The target was an ASCH domain-containing protein from Fundicoccus ignavus.

Target sequence: MADELAHLVLQGKKTGTSSGYELYFLPGETETVPQIGQIDIVLDGREQPVGVIQNIAITVLPFKEVSDEQARKEGEGDLSLDYWRRVHIEFFKPYYAEVNLEFSEETQVLYEEFKVIYPN

Starting nanobody, numbered sequentially along the chain: EVQLLESGGGEVQPGGSLRLSCAASGFTFSEHTMSWYRQAPGKQREWVSVIVFDWIRDYAESVKGRFTISRDNAKNTLYLQMSSLRAEDTAVYYCTSQEYRALFGRGGTTYWGQGTLVTVKP

The predicted pose of the binder on its target:
């Protein structure tokens, strides 16, 4: 899975990613909310650095408002919003439950759009 | 305690050069991605340059060809060599340090220095 996602990023097929906005504000959380210009290192399934990406746009919006285009930019499955929604509900629900939060259609998603700056 | 201390700012004439330094301590320097940001008066802070490992470098389009980022892992120091300076380069320049963030991002902290002022005279 990690190797497949890294490959999608490096091929330019995946240029967007979503995370739970509320999770950045949990007690004890030290991770900084992502911002434009922020750099991330793409790791493969062996935790080896294979690429570098940079955020070019950031949007916070309710889960229900994620668009077809945003789903397509995540580069997964058949690129459809229906697929994106199903996979992300299956992904987010257990994460939110573990921290005593409810994941719903109203849940704020942090959507990051990025470009690959290495390999270039 | 993580510390990032910028230095080397000052006043310079258009077309001049400055070298900024950022002394880092409190973390394993070679394991962090280092960046420069800047904030001009009345504007939002903007990314300027990044160095990942010792060789992956990138620059904002507005400074490309004029600025060079580098690091010395033995001295725990990040540098920004600025040349052909213009009035629009006037800003407070900030050093930043990022821990690795895996794809789908957890556990990364970004640290910020206090900044050093660069003024390019009109």
């Amino acid at each position: 899975m990690a190797d497949e996602l890294a490959h999608l990023v490096l091929q330019g097929k995946k240029t967007g990613t979503s995370s739970g906005y509320e999770l950045y504000f949990l007690p004890g959380e030290t991770e900084t909310v992502p911002q434009i210009g922020q750099i991330d290192i793409v790791l493969d399934g062996r935790e080896q650095p294979v690429g570098v990406i940079q955020n070019i746009a950031i949007t916070v919006l309710p889960f229900k408002e994620v668009s077809d285009e945003q789903a397509r930019k995540e580069g997964e499955g058949d690129l459809s919003l229906d697929y994106w929604r199903r996979v992300h509900i299956e992904f987010f629900k257990p994460y939110y439950a573990e921290v005593n939060l409810e994941f719903s259609e109203e849940t704020q998603v942090l959507y990051e759009e990025f470009k690959v700056i290495y390999p270039n | 305690e993580v510390q990032l201390l910028e230095s080397g700012g000052g006043e310079v004439q258009p077309g001049g050069s400055l070298r900024l330094s950022c002394a880092a301590s409190g973390f394993t320097f070679s394991e962090h991605t280092m960046s420069w940001y800047r904030q001009a008066p009345g504007k939002q802070r903007e990314w300027v340059s990044v160095i990942v490992f010792d060789w992956i470098r990138d620059y904002a389009e507005s400074v490309k060809g004029r600025f060079t980022i580098s690091r010395d892992n033995a001295k725990n120091t990040l540098y920004l060599q600025m040349s052909s300076l213009r009035a629009e380069d006037t800003a407070v320049y900030y050093c930043t340090s990022q821990e690795y963030r895996a794809l789908f991002g957890r556990g990364g902290t970004t640290y910020w220095g206090q900044g050093t002022l660069v003024t390019v005279k009109p």

All structures and binding changes described here were predicted by computation, and none was measured.

## Candidate 1

With Thr109→Asn in the binder's CDR3, predicted affinity for the target stayed about the same. Asparagine, like threonine, hydrogen-bonded to the backbone of target Thr30. Elsewhere, binder Arg106 gained a salt bridge to target Glu29, while binder Asp58 lost contact with target Ile117 and binder Gly108 lost its backbone hydrogen bond to target Thr32. These shifts may have offset one another, and the edit was not kept.

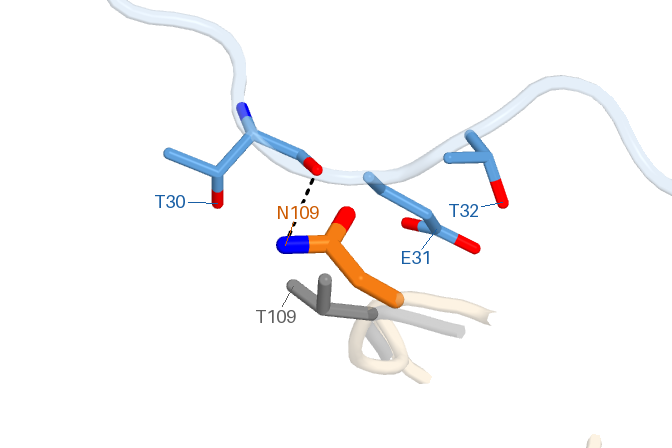
Thr109→Asn, with the old side chain in gray, the new one in orange, and target Thr30, Glu31 and Thr32 in blue. Throughout, dashed lines are the polar contacts of just the one model drawn; the description keeps to bonds found in a majority of the models.

## Candidate 2

With Val52→Pro in CDR2, the target was predicted to be engaged less well than by the starting design. The binder's valine had rested against target Ile41 and Val52, whereas the variant could not be placed reliably. Proline constrains the backbone and may have distorted this hydrophobic contact. Valine stayed.

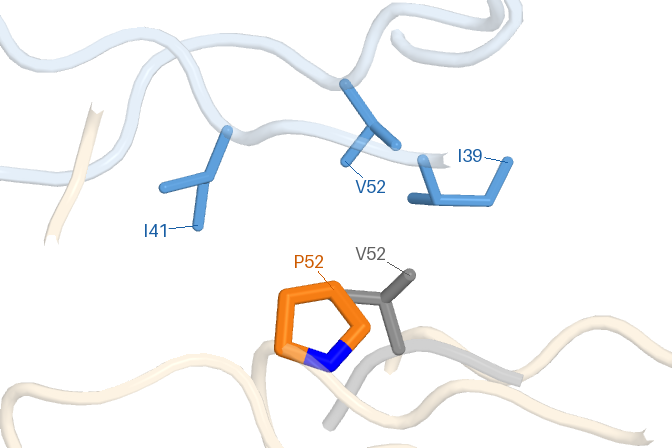
Binder Val52→Pro beside target Ile39, Ile41 and Val52.

## Candidate 3

Modelled binding after Val50→Ile was reduced, so the edit was dropped. This CDR2 valine had lain against target Ile39, and the variant's binding position was uncertain. Isoleucine is similarly hydrophobic and only one carbon larger, which suggests that the site had little room to spare.

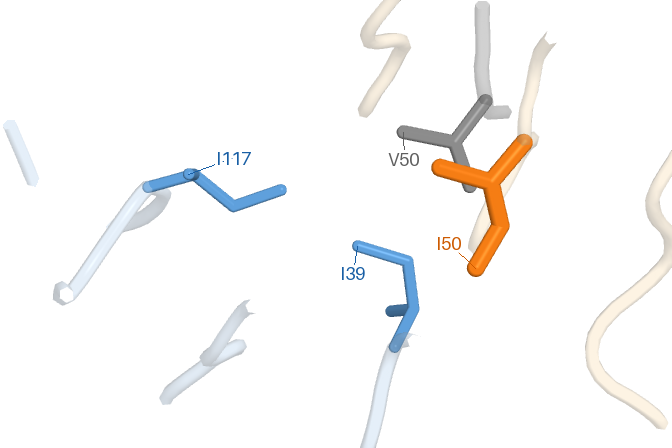
Val50→Ile near target Ile39 and Ile117.

## Candidate 4

Predicted binding by the Asp58→Ile variant trailed that of the starting design. The CDR2 aspartate had touched target Ile117, but offering that residue a hydrophobic partner produced no dependable model of the complex. Aspartate was retained; its charge or shape may have mattered more than its nonpolar neighbor implied.

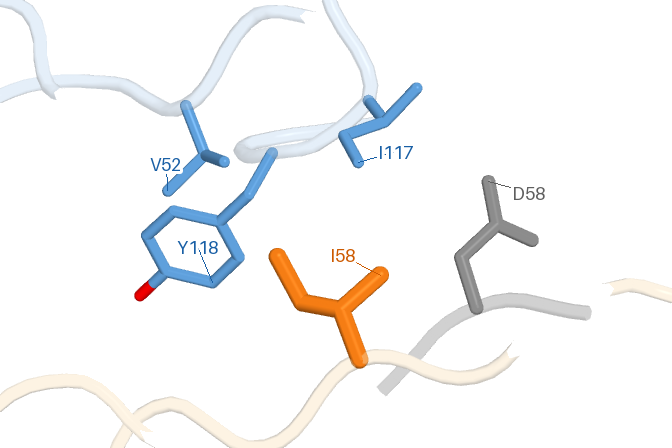
Asp58→Ile with target Val52, Ile117 and Tyr118.

## Candidate 5

The Phe104→Gly variant's computed grip on the target tightened, making it the best design so far. The CDR3 phenylalanine had leaned on target Leu5 and Lys14, and glycine made no consistent contact. However, neighboring binder Leu103 now reached target Thr17 and Phe114. Removing the ring, or freeing the backbone, probably let that leucine settle further in.

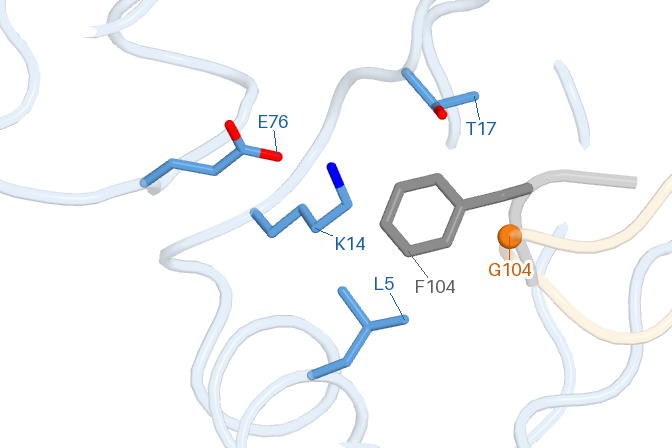
Phe104→Gly among target Leu5, Lys14, Thr17 and Glu76.

## Candidate 6

When Val52→Met was added to the Gly104 design, expected affinity decreased. The binder's valine had contacted the target's own Val52, while methionine left the docking uncertain. Together with the proline result, this suggested a preference for a compact, branched side chain, and valine was kept.

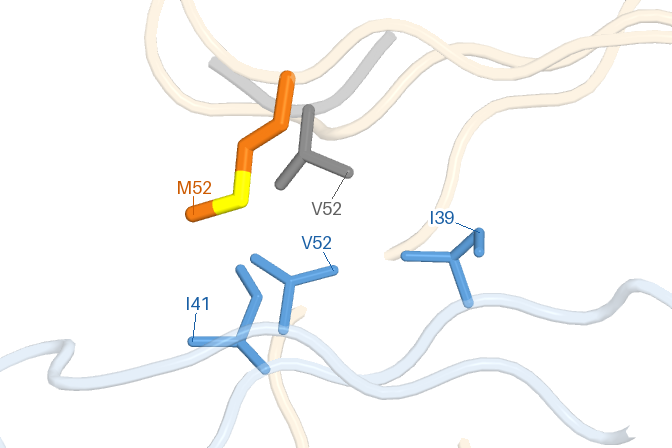
Binder Val52→Met beside target Ile39, Ile41 and Val52.

## Candidate 7

With Asp58→Pro in place, modelled engagement was poorer than for the best design so far, and the edit was discarded. Aspartate had only grazed target Gln54, Lys115 and Ile117, and the variant had no trustworthy placement. Such light contacts explained little, although both replacements at this position removed a negative charge that may have complemented target Lys115.

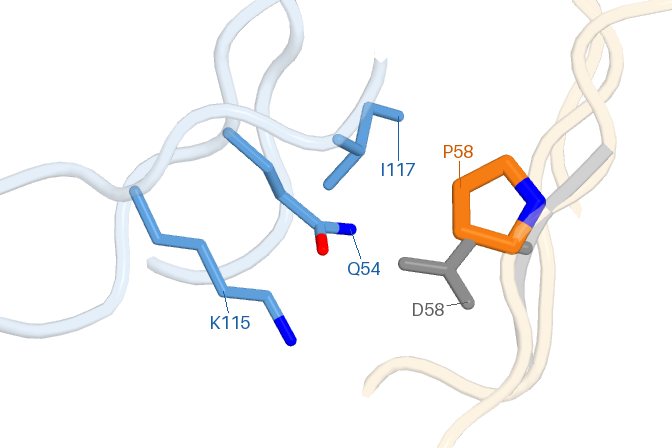
The Asp58→Pro variant superimposed on the earlier design's pose, with target Gln54, Lys115 and Ile117.

## Candidate 8

After Arg101→Gln in CDR3, predicted binding was reduced. Arginine had formed salt bridges with target Asp40 and Glu112, and its backbone had hydrogen-bonded to that of target Ile41. Glutamine merely brushed Asp40 and Ile41. A positive charge facing this acidic patch probably helped hold the loop in place, so the neutral residue suited it poorly. The edit was rejected.

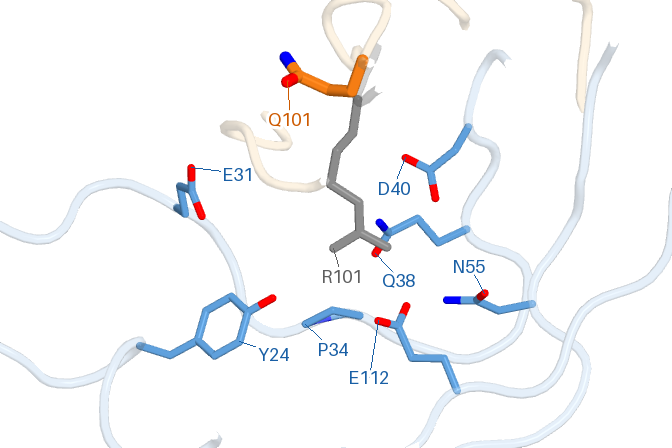
Arg101→Gln amid target residues including Glu31, Asp40 and Glu112.

## Candidate 9

Computed binding by the Ile56→Leu variant resembled that of the best design so far. The CDR2 isoleucine had sat against target Tyr118, and leucine touched target Val52 and Ile117 as well. Either isomer apparently suited this hydrophobic surface, but the wider contact brought no clear benefit, and isoleucine remained.

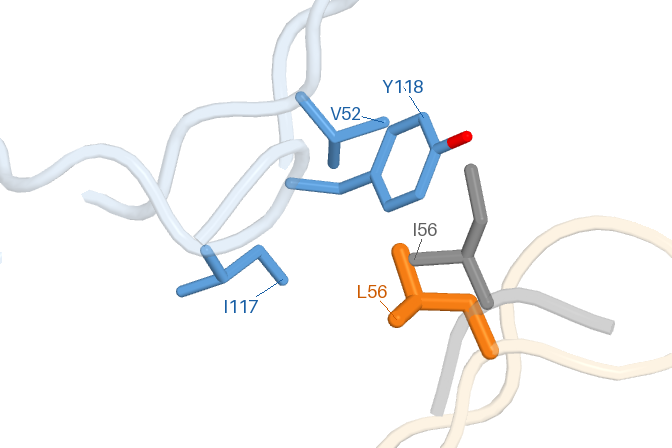
Ile56→Leu beside target Val52, Ile117 and Tyr118.

## Candidate 10

The predicted grip of the Leu103→Phe variant tightened, and the edit was carried forward with Gly104. Leucine had nestled among target Leu5, Val9, Thr17, Ile53 and Phe114. Phenylalanine gave up Leu5, kept the others and added target Lys14, Asp40 and Val42, while preserving the backbone hydrogen bond to target Ile41. The larger ring probably filled this mostly hydrophobic pocket more completely.

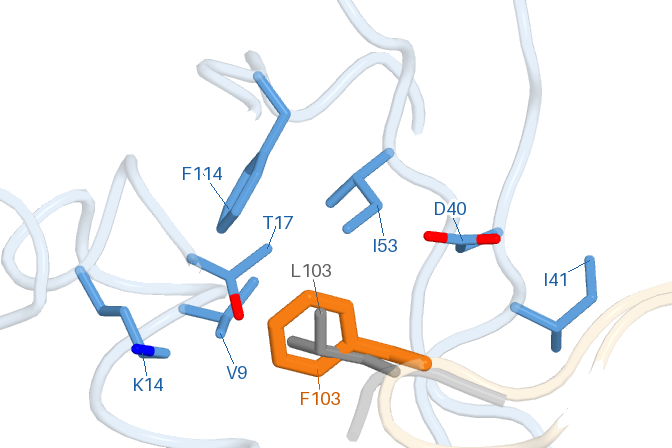
Leu103→Phe among target Val9, Lys14, Thr17, Asp40, Ile41, Ile53 and Phe114.

## Candidate 11

With Thr33→Ile in CDR1, expected affinity held roughly steady. Both branched side chains lay against target Ile39, suggesting that the threonine hydroxyl was dispensable. Binder Gln98 gained a packing contact with the same target residue, while binder Ile56 lost one with target Ile117. The edit was not adopted.

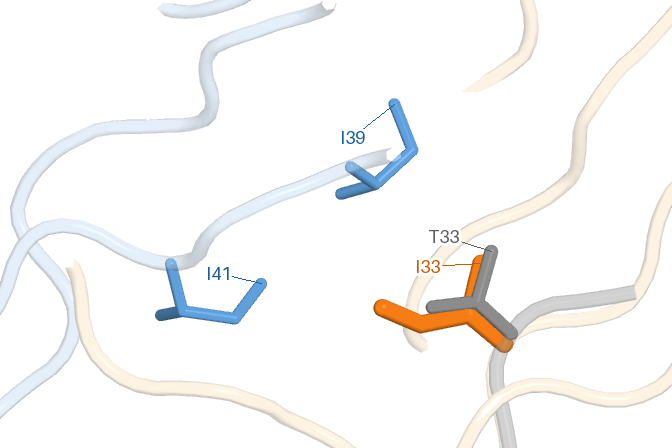
Thr33→Ile next to target Ile39 and Ile41.

## Candidate 12

With Gly105→Arg in CDR3, the target was predicted to be engaged about as well as by the best design so far. Glycine had made no lasting contact, whereas arginine formed a salt bridge with target Glu47, and binder Gln98 again settled against target Ile39. The new ion pair may have barely repaid the cost of desolvating and ordering a long side chain. Glycine stayed.

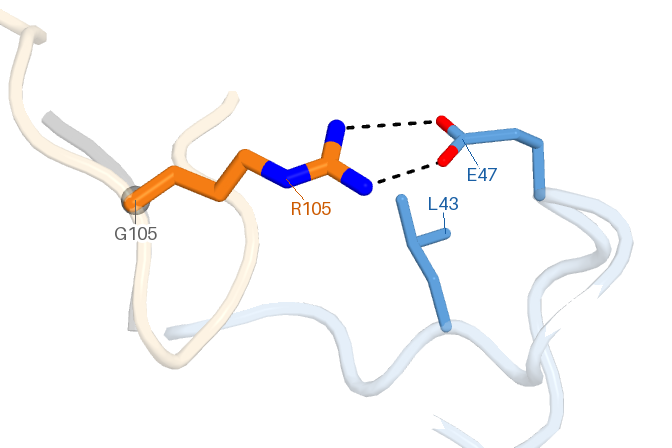
Gly105→Arg near target Leu43 and Glu47.

## Candidate 13

Binding after Val50→Pro was computed to be weaker, so valine was retained. Both residues touched target Ile39, and the contacts alone did not explain the decline. Since isoleucine had also fared worse, the position may have required both valine's size and its backbone preferences.

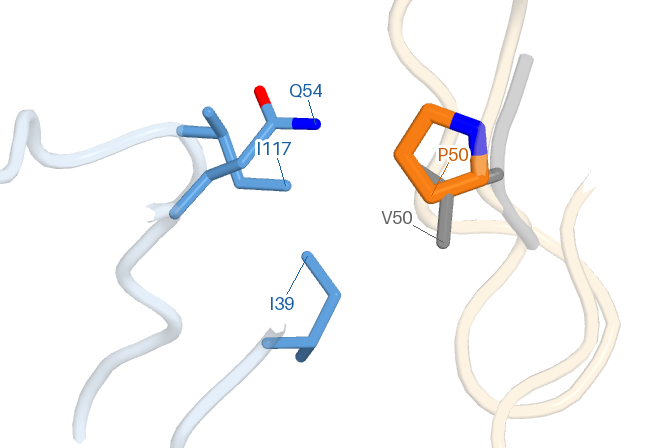
Val50→Pro with target Ile39, Gln54 and Ile117.

## Candidate 14

Predicted binding by the Ile56→Arg variant fell far behind that of the best design so far. Isoleucine had rested on target Ile117 and Tyr118, and no reliable binding arrangement emerged with arginine. A long, charged side chain was probably ill suited to a nonpolar patch that had tolerated leucine. The edit was dropped.

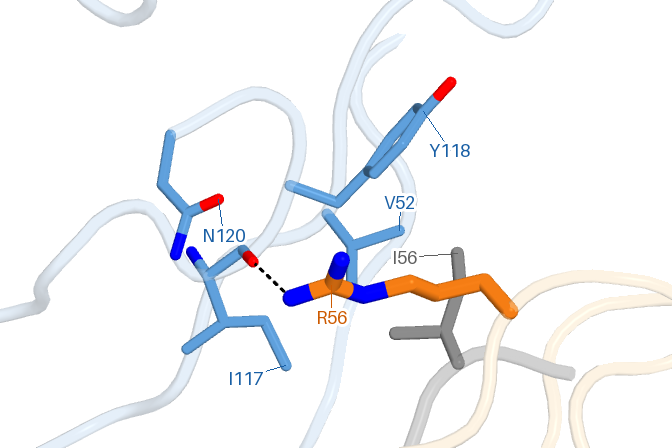
Ile56→Arg near target Val52, Ile117, Tyr118 and Asn120.

## Candidate 15

The modelled grip of the Phe53→Asn variant loosened sharply. The CDR2 phenylalanine had lain against target Ile41, and without it the binder's placement became doubtful. Small, polar asparagine presumably could not cover that hydrophobic side chain as the ring had. Phenylalanine was kept.

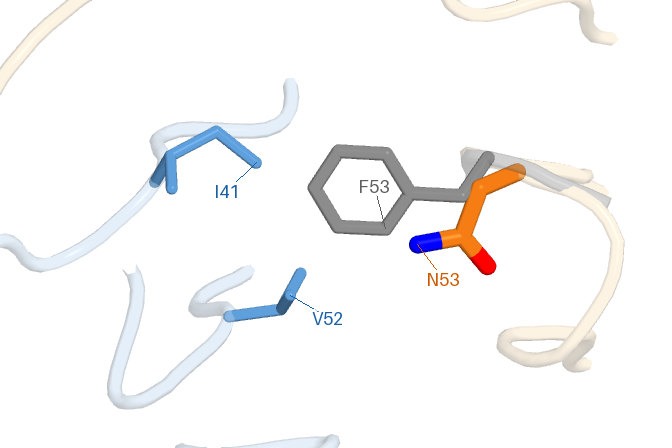
The Phe53→Asn variant superimposed on the earlier design's pose, with target Ile41 and Val52.

## Candidate 16

With Thr109→Tyr, predicted affinity decreased, and the edit was set aside. Threonine's hydrogen bond to the backbone of target Thr30 gave way to glancing contacts with Thr30 and Thr32, and binder Arg101 lost its salt bridge to target Glu112. Asparagine had preserved the hydrogen bond, so tyrosine was probably too long to position its hydroxyl there.

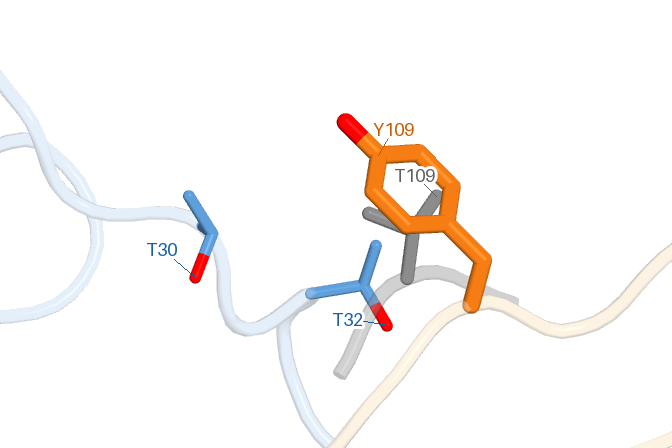
Thr109→Tyr beside target Thr30 and Thr32.

## Candidate 17

With Gln98→Trp in CDR3, computed engagement was far worse than for the best design so far. Tryptophan kept the contact with target Gln38 but lost glutamine's hydrogen bond to the backbone of target Ile39. Binder Phe103 also lost contact with target Asp40, hinting that the bulky indole had disturbed the loop's seating. Glutamine remained.

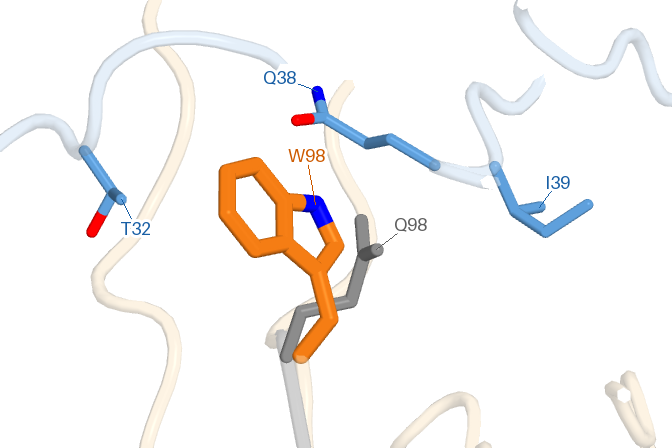
Gln98→Trp near target Thr32, Gln38 and Ile39.

## Candidate 18

Predicted binding after Arg101→Lys improved, and the edit was kept. Lysine preserved the close contact and salt bridge with target Asp40 and the backbone hydrogen bond to target Ile41, but lacked arginine's salt bridges to target Glu31 and Glu112. These contacts did not account for the gain. Possibly the slimmer side chain supplied the positive charge at Asp40 with less crowding.

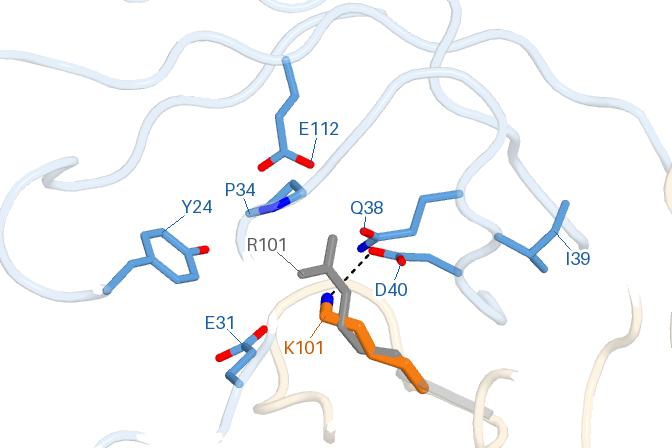
Arg101→Lys amid target residues including Glu31, Asp40 and Glu112.

## The resulting design

The best design overall carried Arg101→Lys/Leu103→Phe/Phe104→Gly. It was predicted to bind far better than the starting nanobody, and its interface was modelled with confidence.

Final sequence: EVQLLESGGGEVQPGGSLRLSCAASGFTFSEHTMSWYRQAPGKQREWVSVIVFDWIRDYAESVKGRFTISRDNAKNTLYLQMSSLRAEDTAVYYCTSQEYKAFGGRGGTTYWGQGTLVTVKP

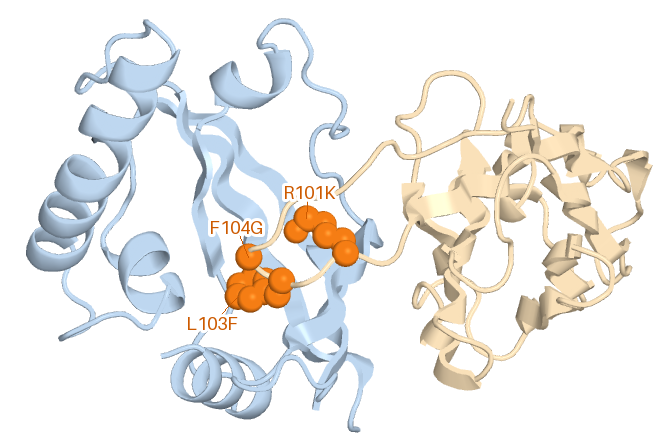
The whole final complex, with the target in pale blue, the binder in pale orange and the side chains changed from the start as orange spheres.

The predictions favored a binder whose CDR3 fastened onto the target strand containing Ile39, Asp40 and Ile41. On the binder, this called for a hydrogen-bonding glutamine at 98, a positive charge at 101, preferably lysine, and phenylalanine in the pocket at 103, with glycine beside it at 104. A short polar residue at 109, either threonine or asparagine, suited the backbone of target Thr30.

In CDR2, the predictions favored valines at 50 and 52 against target Ile39 and Val52, phenylalanine at 53 over target Ile41, and isoleucine or leucine at 56 beside target Ile117 and Tyr118. Aspartate was preferred at 58, where it formed a salt bridge with target Lys115 in the final model.

They disfavored proline at binder positions 50, 52 and 58, larger replacements for the two valines, arginine at 56, asparagine at 53, loss of charge at 58 or 101, and bulky aromatic residues at 98 or 109. Additional contacts, such as the salt bridge from position 105, were not in themselves enough to improve predicted binding.